# Fitting a minibinder to a cyanobacterial transcriptional regulator

The starting design is a 73-residue minibinder of strands and helices that finds no reliable placement on its target, a transcriptional regulator from Cyanobacteriota. All structures and outcomes described here are computed predictions, and none comes from an experiment.

Target sequence, possibly a single domain: MKLTTKGHYSVKALLDLSLQPKYGPVSVKAIAKRQDIPAPYLEKLLIEMRRAGLVKSIRGSIGGYQLAREPAKISIGQILEAVGEKVTHLPLNSPEPTQAEDWVTLTLWQRLNQKLKEALYSITLADLYYDARSWQASLGEEANFIV

Starting binder: MFDLLEMPVGNSLFLVLRVGDRARLYRWSARNLGTPEIYPVPEAVADELFDDDISDQEEAAILQRHYREERAR

Here is the predicted structure of the unmutated complex.
Amino acid sequence: MKLTTKGHYSVKALLDLSLQPKYGPVSVKAIAKRQDIPAPYLEKLLIEMRRAGLVKSIRGSIGGYQLAREPAKISIGQILEAVGEKVTHLPLNSPEPTQAEDWVTLTLWQRLNQKLKEALYSITLADLYYDARSWQASLGEEANFIV
Amino acid sequence: MFDLLEMPVGNSLFLVLRVGDRARLYRWSARNLGTPEIYPVPEAVADELFDDDISDQEEAAILQRHYREERAR
């Protein structure tokens, strides 16, 4: 499975915040510009992630969004769940099982989806952070994280 | 650049994460999800995996080959 635009933008936005001093606050417009995300869509995603407790909004002239937790405590699975990204590898539209083989196949696919979810919940923003930092360094001091 | 690919292949669950020009392969045993094995993915291999025109069968073959190569080191 590859992520949809929703999943991509959500992970990119929180990874962007993880690279900022004190993990924010940073304006929606600044994140949107750096990550090439339409700002109205990005704000929708940030609102959903705020509702899930992954970010908080800060009011005022220096306000914006900030991570609500350390990057090591924000998993990819949590981000995807917060924005409603569905992760599935099953042909869920299979006909009703009529043979033992059909029930075994369905059970196997259900087990694989559960393990995939467990795997996504084991990977954090902190795990991605070092790759993002290393790439910034290879591009110089003015480098930005870009899609 | 951020990209994510996940694919079960045989007894492996593979996850590839690309950040910028670097990518990593995470591999779990499908029978015993625990701490993953983690390997680098060369930029050329990552470009091939994230090509929009690649089939699932081609993706699986690339992942399995790369995993075998890294494990043999």
């Amino acid at each position: 499975m590859k992520l949809t635009t929703k999943g991509h933008y959500s992970v990119k936005a929180l990874l962007d915040l993880s690279l900022q001093p004190k993990y924010g606050p940073v304006s929606v417009k600044a994140i949107a510009k750096r990550q090439d995300i339409p700002a109205p869509y990005l704000e929708k995603l940030l609102i959903e992630m705020r509702r899930a407790g992954l970010v908080k909004s800060i009011r005022g002239s220096i306000g914006g969004y900030q991570l609500a937790r350390e990057p090591a405590k924000i998993s990819i699975g949590q981000i995807l769940e917060a924005v409603g990204e569905k992760v599935t590898h099953l042909p869920l539209n299979s006909p009703e099982p009529t043979q033992a083989e059909d029930w075994v196949t369905l059970t196997l696919w259900q087990r694989l989806n559960q393990k995939l979810k467990e795997a996504l919940y084991s990977i954090t923003l902190a795990d991605l952070y070092y790759d993002a930092r290393s790439w910034q360094a290879s591009l110089g001091e003015e480098a930005n994280f870009i899609v | 650049m951020f990209d994510l690919l996940e694919m079960p292949v045989g007894n492996s669950l593979f996850l590839v994460l690309r950040v910028g020009d670097r990518a990593r392969l995470y591999r779990w045993s499908a029978r015993n999800l625990g701490t993953p094995e983690i390997y680098p993915v060369p930029e050329a291999v990552a470009d091939e995996l994230f090509d929009d025109d690649i089939s699932d069968q081609e993706e699986a073959a690339i992942l399995q080959r790369h995993y075998r190569e890294e494990r043999a080191r």

Each mutant is built from and compared with the baseline, the best design so far. Replacements always lie in the binder, and target residues are identified as such.

## p.Leu15Trp + p.Val19Tyr

Leu15 and Val19, second-strand residues without defined partners, both become large aromatics. The calculation disfavors the pair. The placement stays uncertain, so no contact explains the loss.

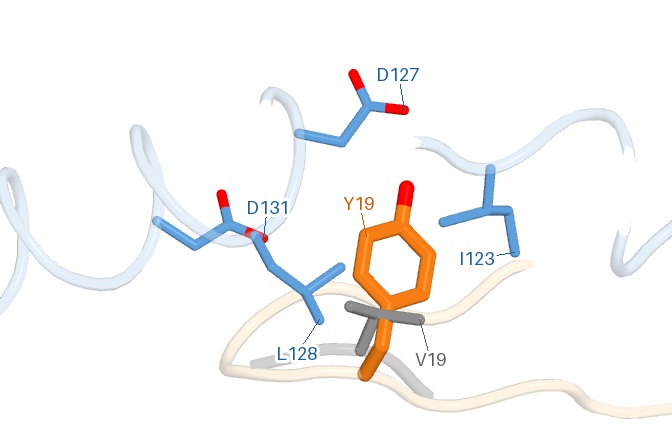
p.Val19Tyr near target Ile123, Asp127, Leu128 and Asp131, with the old binder overlaid on the new pose (old side chain gray, new orange, target blue). Each close-up shows one of several predicted models, with close polar atoms joined by dashes; a bond that most other predictions lack is treated as absent in the text.

## p.Arg22Asp + p.Phe50Gln

Arg22 in the third strand reverses its charge, and Phe50 in the first helix turns polar. Neither has assignable contacts. The combination is predicted to be damaging, and no trustworthy pose emerges to show why.

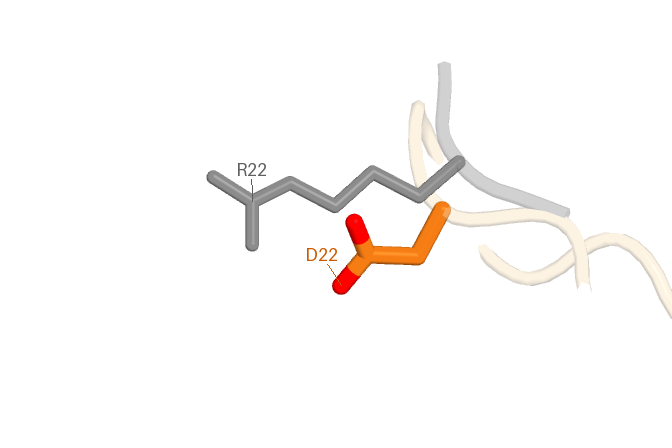
p.Arg22Asp, with the old binder overlaid on the new pose and no target residue nearby.

## p.Phe50Met

Phe50, its partners unknown, now becomes methionine alone. This is predicted to be tolerated, though the binder remains unplaced and the baseline stands. The ring seems dispensable at this stage.

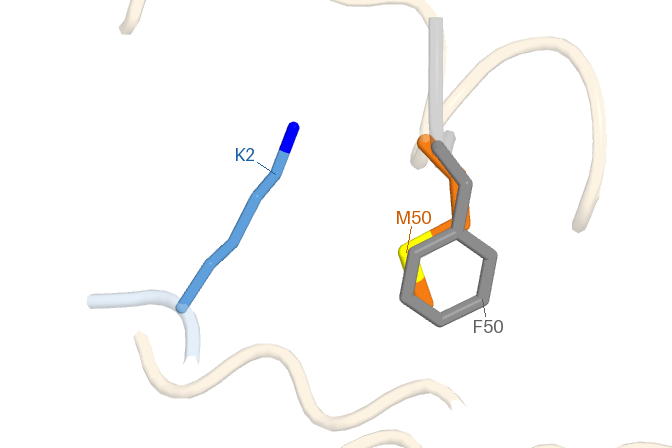
p.Phe50Met beside target Lys2.

## p.Met1Phe + p.Leu49His

Terminal Met1 and first-helix Leu49, both lacking established contacts, receive rings. The mutant is disfavored by the calculation, and its uncertain docking leaves the cause open.

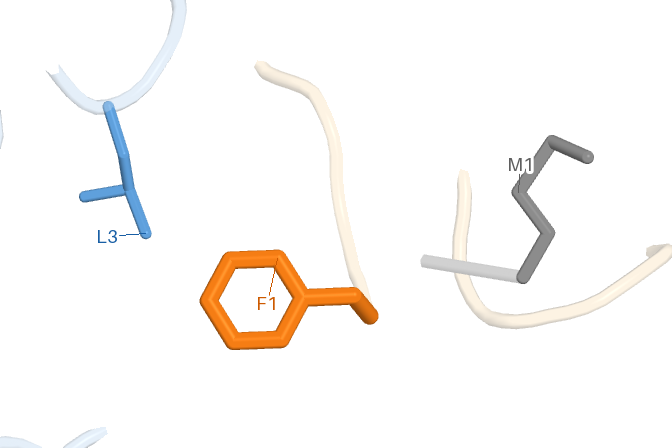
p.Met1Phe near target Leu3, with the old binder overlaid on the new pose.

## p.Glu6Asn + p.Arg22Tyr

Glu6 in the first strand and Arg22, neither with a defined partner, lose their charges. The pair is predicted to be advantageous and becomes the baseline.

A definite pose appears. Asn6 hydrogen-bonds main chain to main chain with target Met1, bonds to the backbone of target Val87, and rests against target Leu116. Tyr22 lies on target Trp135. Removing a charge beside a leucine plausibly helps, but either replacement could be responsible.

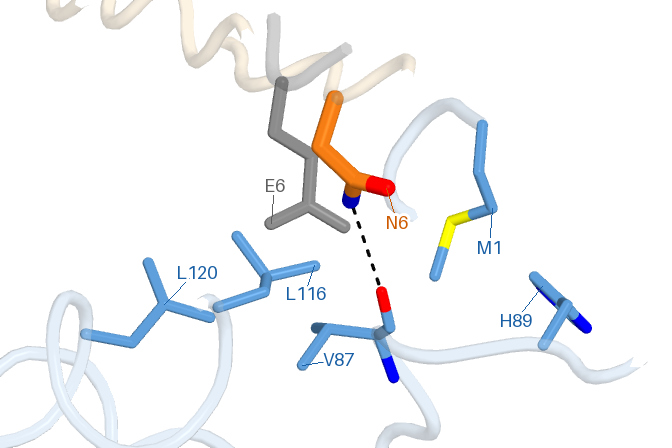
p.Glu6Asn among target Met1, Val87, His89, Leu116 and Leu120.

## p.Leu33Tyr

Loop residue Leu33, which leans on target Lys115 and hydrogen-bonds to it through the backbone, becomes tyrosine. Predicted binding is essentially unchanged, so leucine stays. Tyr33 still meets that lysine, but the hydrogen bond goes, as does binder Leu13's contact with it. The added bulk apparently buys nothing.

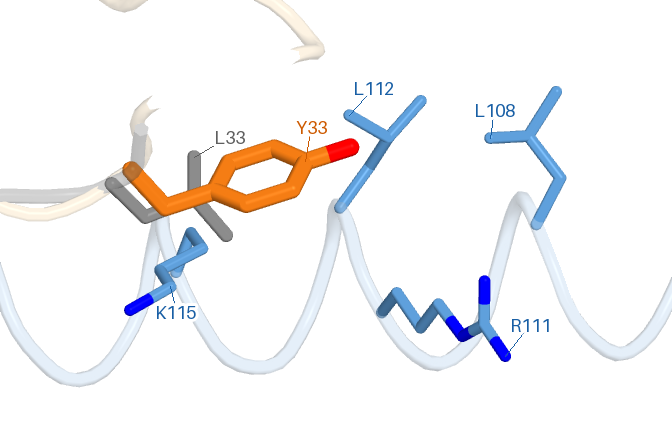
p.Leu33Tyr with target Leu108, Arg111, Leu112 and Lys115.

## p.Phe2Asp + p.Val41Ala

Aspartate replaces first-strand Phe2, which nestles against target Leu3, Val11 and Leu128 while its backbone bonds to target His8. Alanine replaces loop residue Val41, which grazes target Trp135. The changes are predicted to weaken binding greatly, and the defined pose disappears. A charge in a hydrophobic patch is the likeliest cause, although it is not tested alone.

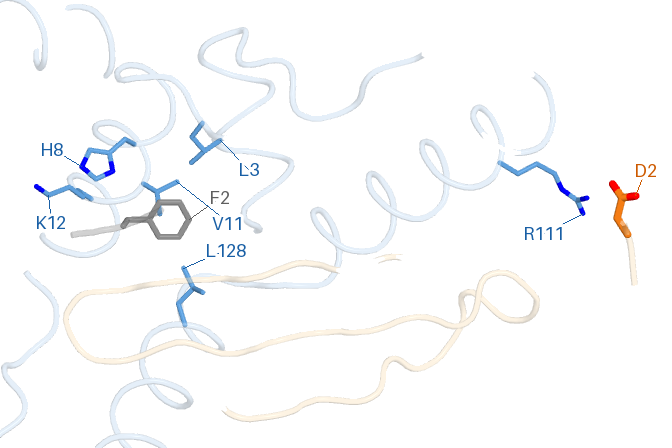
p.Phe2Asp overlaid on the earlier pose, amid target residues including Leu3, His8, Val11 and Leu128.

## p.Leu5Met + p.Asp21Ser

First-strand Leu5, lying against target Lys2, becomes methionine. Loop residue Asp21, brushing target Trp135 and Asn144, becomes serine. The calculation is indifferent, and the baseline holds. Met5 preserves the packing, Ser21 has no lasting partner, and binder Glu59 gains a salt bridge to target Lys2 without evident net benefit.

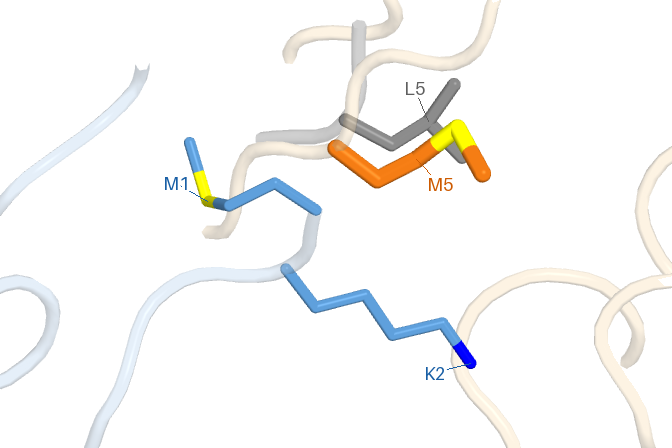
p.Leu5Met beside target Met1 and Lys2.

## p.Val19Met + p.Trp28Glu

Val19, in contact with target Leu128 and Ile146, lengthens to methionine. Third-strand Trp28, covering target Lys115 and Ala119, becomes glutamate. Weaker binding is predicted, and the placement turns unreliable. Losing the broad indole surface may be responsible, as may crowding at position 19.

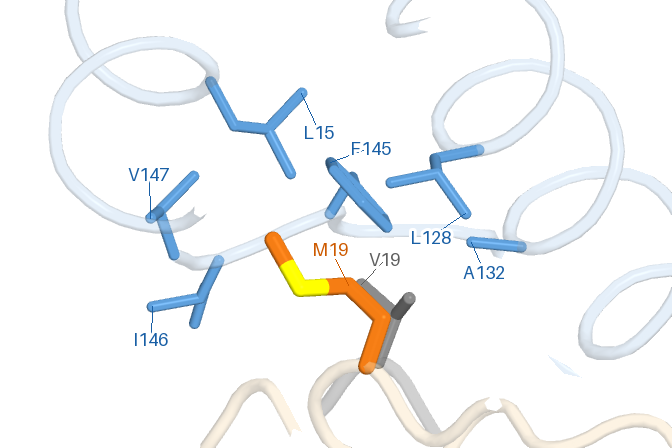
p.Val19Met among target residues including Leu15, Leu128, Ala132 and Ile146.

## p.Asp52Ser

Serine replaces Asp52, a loop residue with no persistent target contact. The replacement is predicted to be tolerated but is not kept. Ser52 is equally unengaged, which probably explains the result, and the bridge from binder Glu59 to target Lys2 appears again.

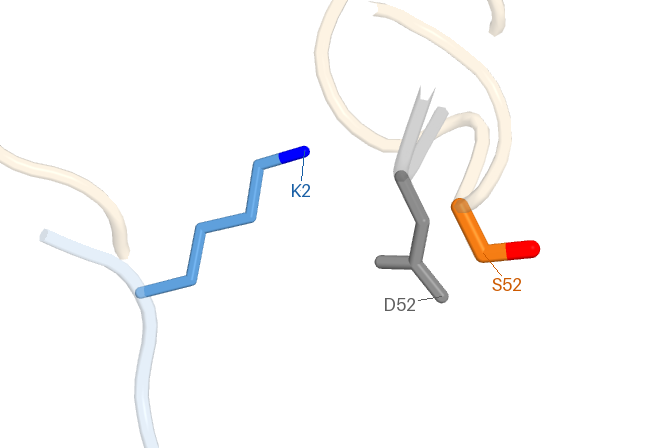
p.Asp52Ser near target Lys2.

## p.Met1Phe + p.Asp21Glu

Binder Met1, skimming target His8 and Val147, becomes phenylalanine. Asp21, at the edge of target Trp135 and Asn144, becomes glutamate. The calculation has no clear preference, leaving the baseline in place.

Phe1 reaches target Leu15, Glu21 engages nothing steadily, and binder Leu15 meets target Leu116. These gains may be offset as binder Leu13 and Pro40 leave target Lys115 and Trp135, respectively.

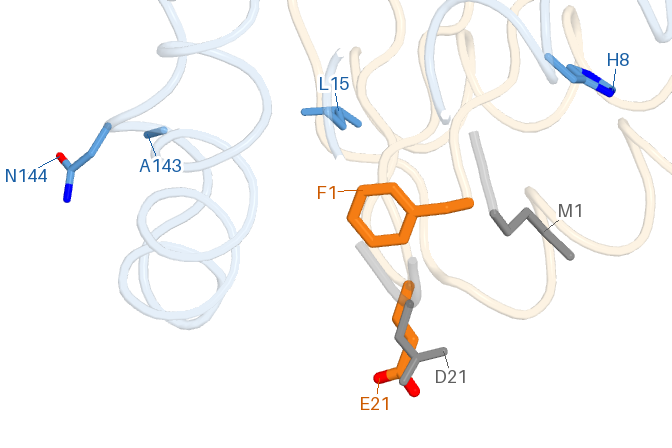
p.Met1Phe + p.Asp21Glu with target His8, Leu15, Ala143 and Asn144.

## p.Ala30Val

Loop residue Ala30, which scarcely reaches target Leu112, grows to valine. The calculation strongly favors this mutant, and it becomes the baseline.

Val30 and binder Leu33 now both press against target Leu112, and binder Glu59 bridges to target Lys2. Because that bridge also appears in neutral mutants, the gain more likely comes from valine's extra methyl groups filling a hydrophobic gap beside the target helix.

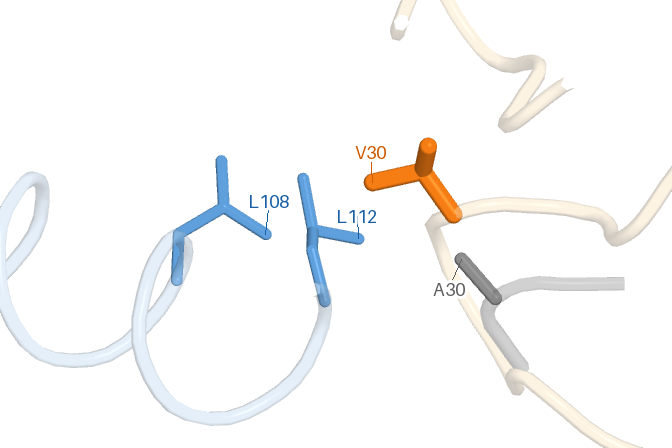
p.Ala30Val beside target Leu108 and Leu112.

## p.Asn6Val + p.Asp51Ala

Valine replaces Asn6, which in this baseline pairs with the target Met1 backbone, contacts target Met1 and Leu116, and hydrogen-bonds to target His89. Alanine replaces loop residue Asp51, whose backbone bonds to target Lys2. Together they are predicted to be severely damaging.

Val6 retains the backbone pairing and target Leu116 but loses the other contacts. Ala51 only grazes the lysine, and binder Leu15 leaves target Leu120. Losses at either site could account for the decline.

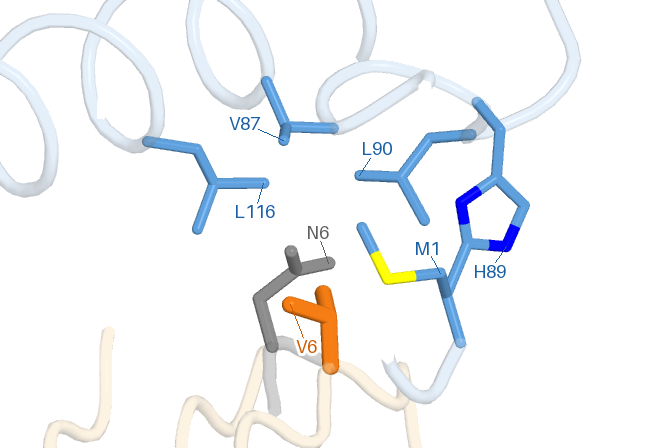
p.Asn6Val among target Met1, Val87, His89, Leu90 and Leu116.

## p.Asn6Leu + p.Asp21Asn

Asn6, with those same partners, becomes leucine, while Asp21, now without a steady contact, becomes asparagine. The pair is predicted to strengthen binding and is carried forward.

Leu6 keeps the backbone pairing and fits against target Met1, Leu116 and Leu120, and Asn21 meets target Trp135. The pose shifts, bringing binder Leu17, Val19 and Tyr22 onto target Leu128, Asp131 and Ser134, respectively. Binder Phe2 leaves target Ile76, Pro8 leaves target Trp109, and Leu4 loses its backbone bond with target Leu3. Leucine may span this nonpolar patch better than the shorter valine, but the two are tested with different companions.

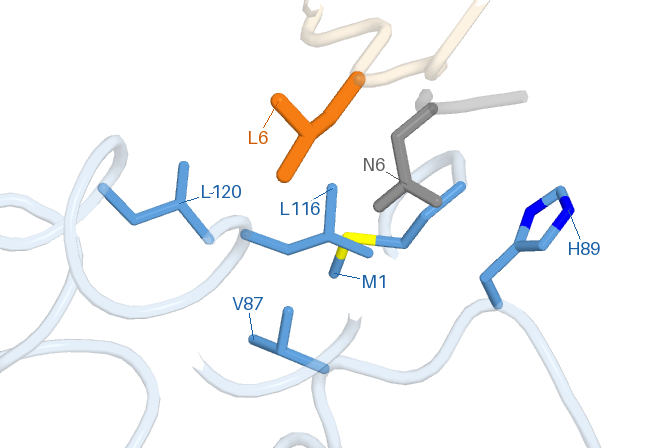
p.Asn6Leu among target Met1, Val87, His89, Leu116 and Leu120.

## p.Ala44Ser

Ala44 in the first helix, which makes no sustained target contact, gains a hydroxyl. Computed binding stays level, and alanine is retained. Ser44 also finds no partner, suggesting a position outside the interface.

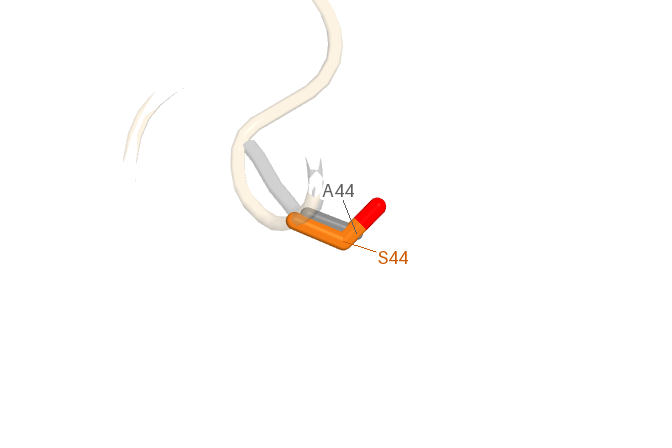
p.Ala44Ser, with no target residue close enough to show.

## p.Asp3Val + p.Asp51Glu

First-strand Asp3, lightly touching target His8, becomes valine. Asp51, now just brushing target Lys2, becomes glutamate. The mutant is heavily disfavored by the calculation and no longer docks convincingly. Such faint original contacts do not explain so large a loss.

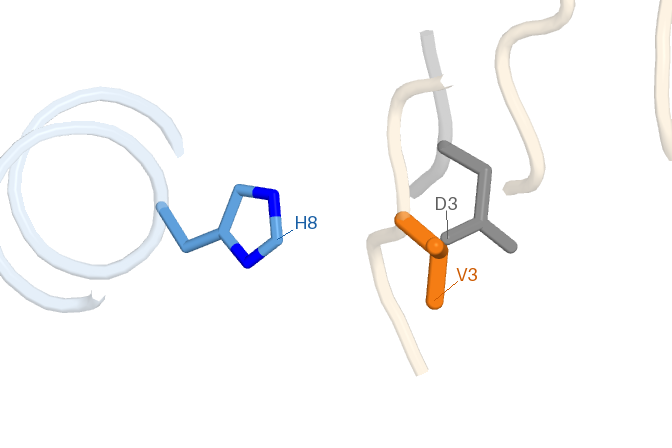
p.Asp3Val beside target His8.

## p.Leu49Ala + p.Asp51Asn

Leu49, whose backbone bonds to target Lys2, shrinks to alanine, and Asp51, at the fringe of that lysine, becomes asparagine. Binding is predicted to weaken.

Both new residues merely skim the lysine, and binder Phe2 loses its backbone bond to target His8. A new hydrogen bond from binder Asp3 to that histidine and a salt bridge from binder Asp52 to the lysine apparently fail to compensate.

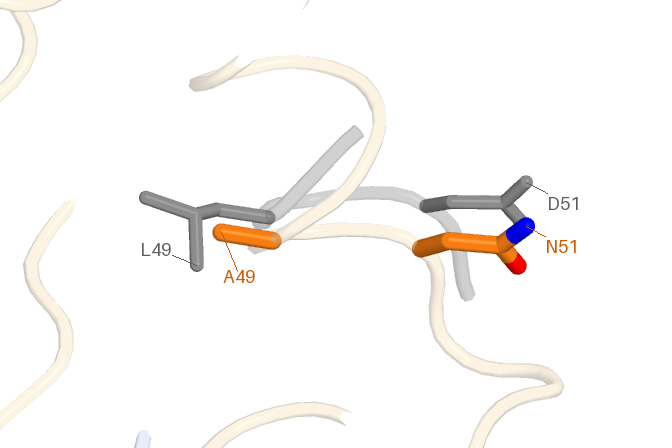
p.Leu49Ala + p.Asp51Asn, with no target residue near enough to draw.

## p.Tyr22Arg + p.Arg31Ala

Tyr22, resting on target Asp131, Ser134 and Trp135, reverts to arginine. Loop residue Arg31, in glancing contact with target Lys115, becomes alanine. The calculation favors the pair, which is adopted.

Arg22 lies against target Asp131 and hydrogen-bonds to target Ser134. Ala31 remains marginal, while binder Leu33 gains target Ala119. Placing a positive charge near an aspartate and removing one near a lysine may both help, though their contributions cannot be separated.

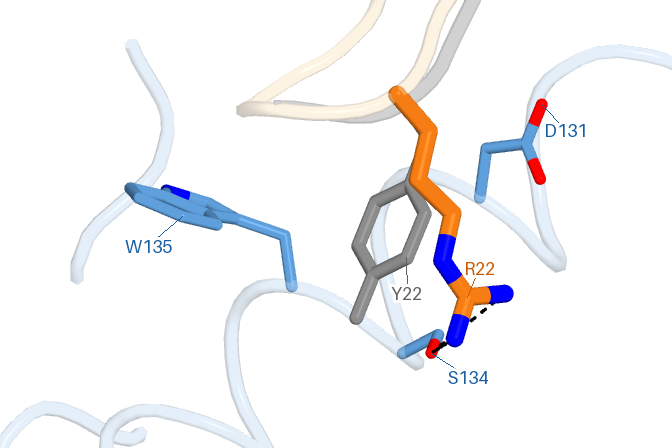
p.Tyr22Arg with target Asp131, Ser134 and Trp135.

## The resulting design

The best design overall carries p.Glu6Leu + p.Asp21Asn + p.Ala30Val + p.Arg31Ala. The calculation favors it over the start by a wide margin and predicts its interface with confidence.

Final binder: MFDLLLMPVGNSLFLVLRVGNRARLYRWSVANLGTPEIYPVPEAVADELFDDDISDQEEAAILQRHYREERAR

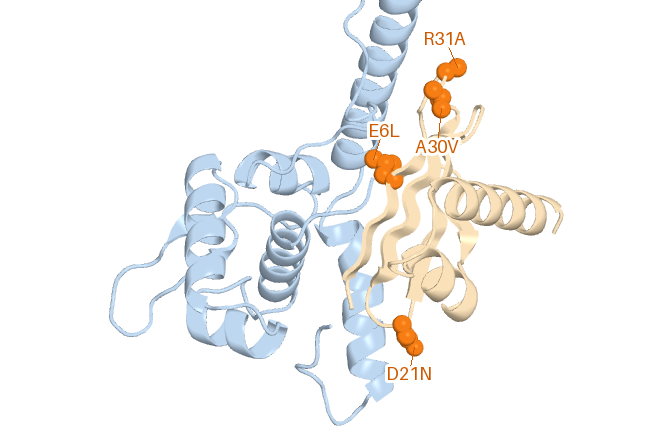
The final complex, with the target pale blue, the binder pale orange, and side chains that differ from the start as orange spheres.

## What this target wants from a binder

The predictions favor a largely hydrophobic face secured by backbone hydrogen bonds. On the first strand, Phe2 covers target Leu3, Val11 and Lys12, while Leu6 pairs with target Met1 and reaches target Leu116 and Leu120. Compact Val19 fits against target Leu128 and Ala132, Trp28 covers target Ala119 and Ile123, and Leu33 lies along target Lys115, Glu118 and Ala119. Valine at position 30 is the only gain isolated by a single replacement, although its packing on target Leu112 is not among the final model's main contacts.

Polar residues complete the modelled fit. Asn21 meets target Trp135, Arg22 bonds to target Ser134, and Arg24 and Glu59 form salt bridges with target Asp131 and Lys2, respectively.

The predictions argue against acids at binder positions 2, 22 and 28, larger side chains at 19, and replacing Leu49 or Asp51. Each of these cautions rests on paired replacements, so none convicts a single residue. Small changes at unengaged positions such as 44 and 52 are expected to matter little.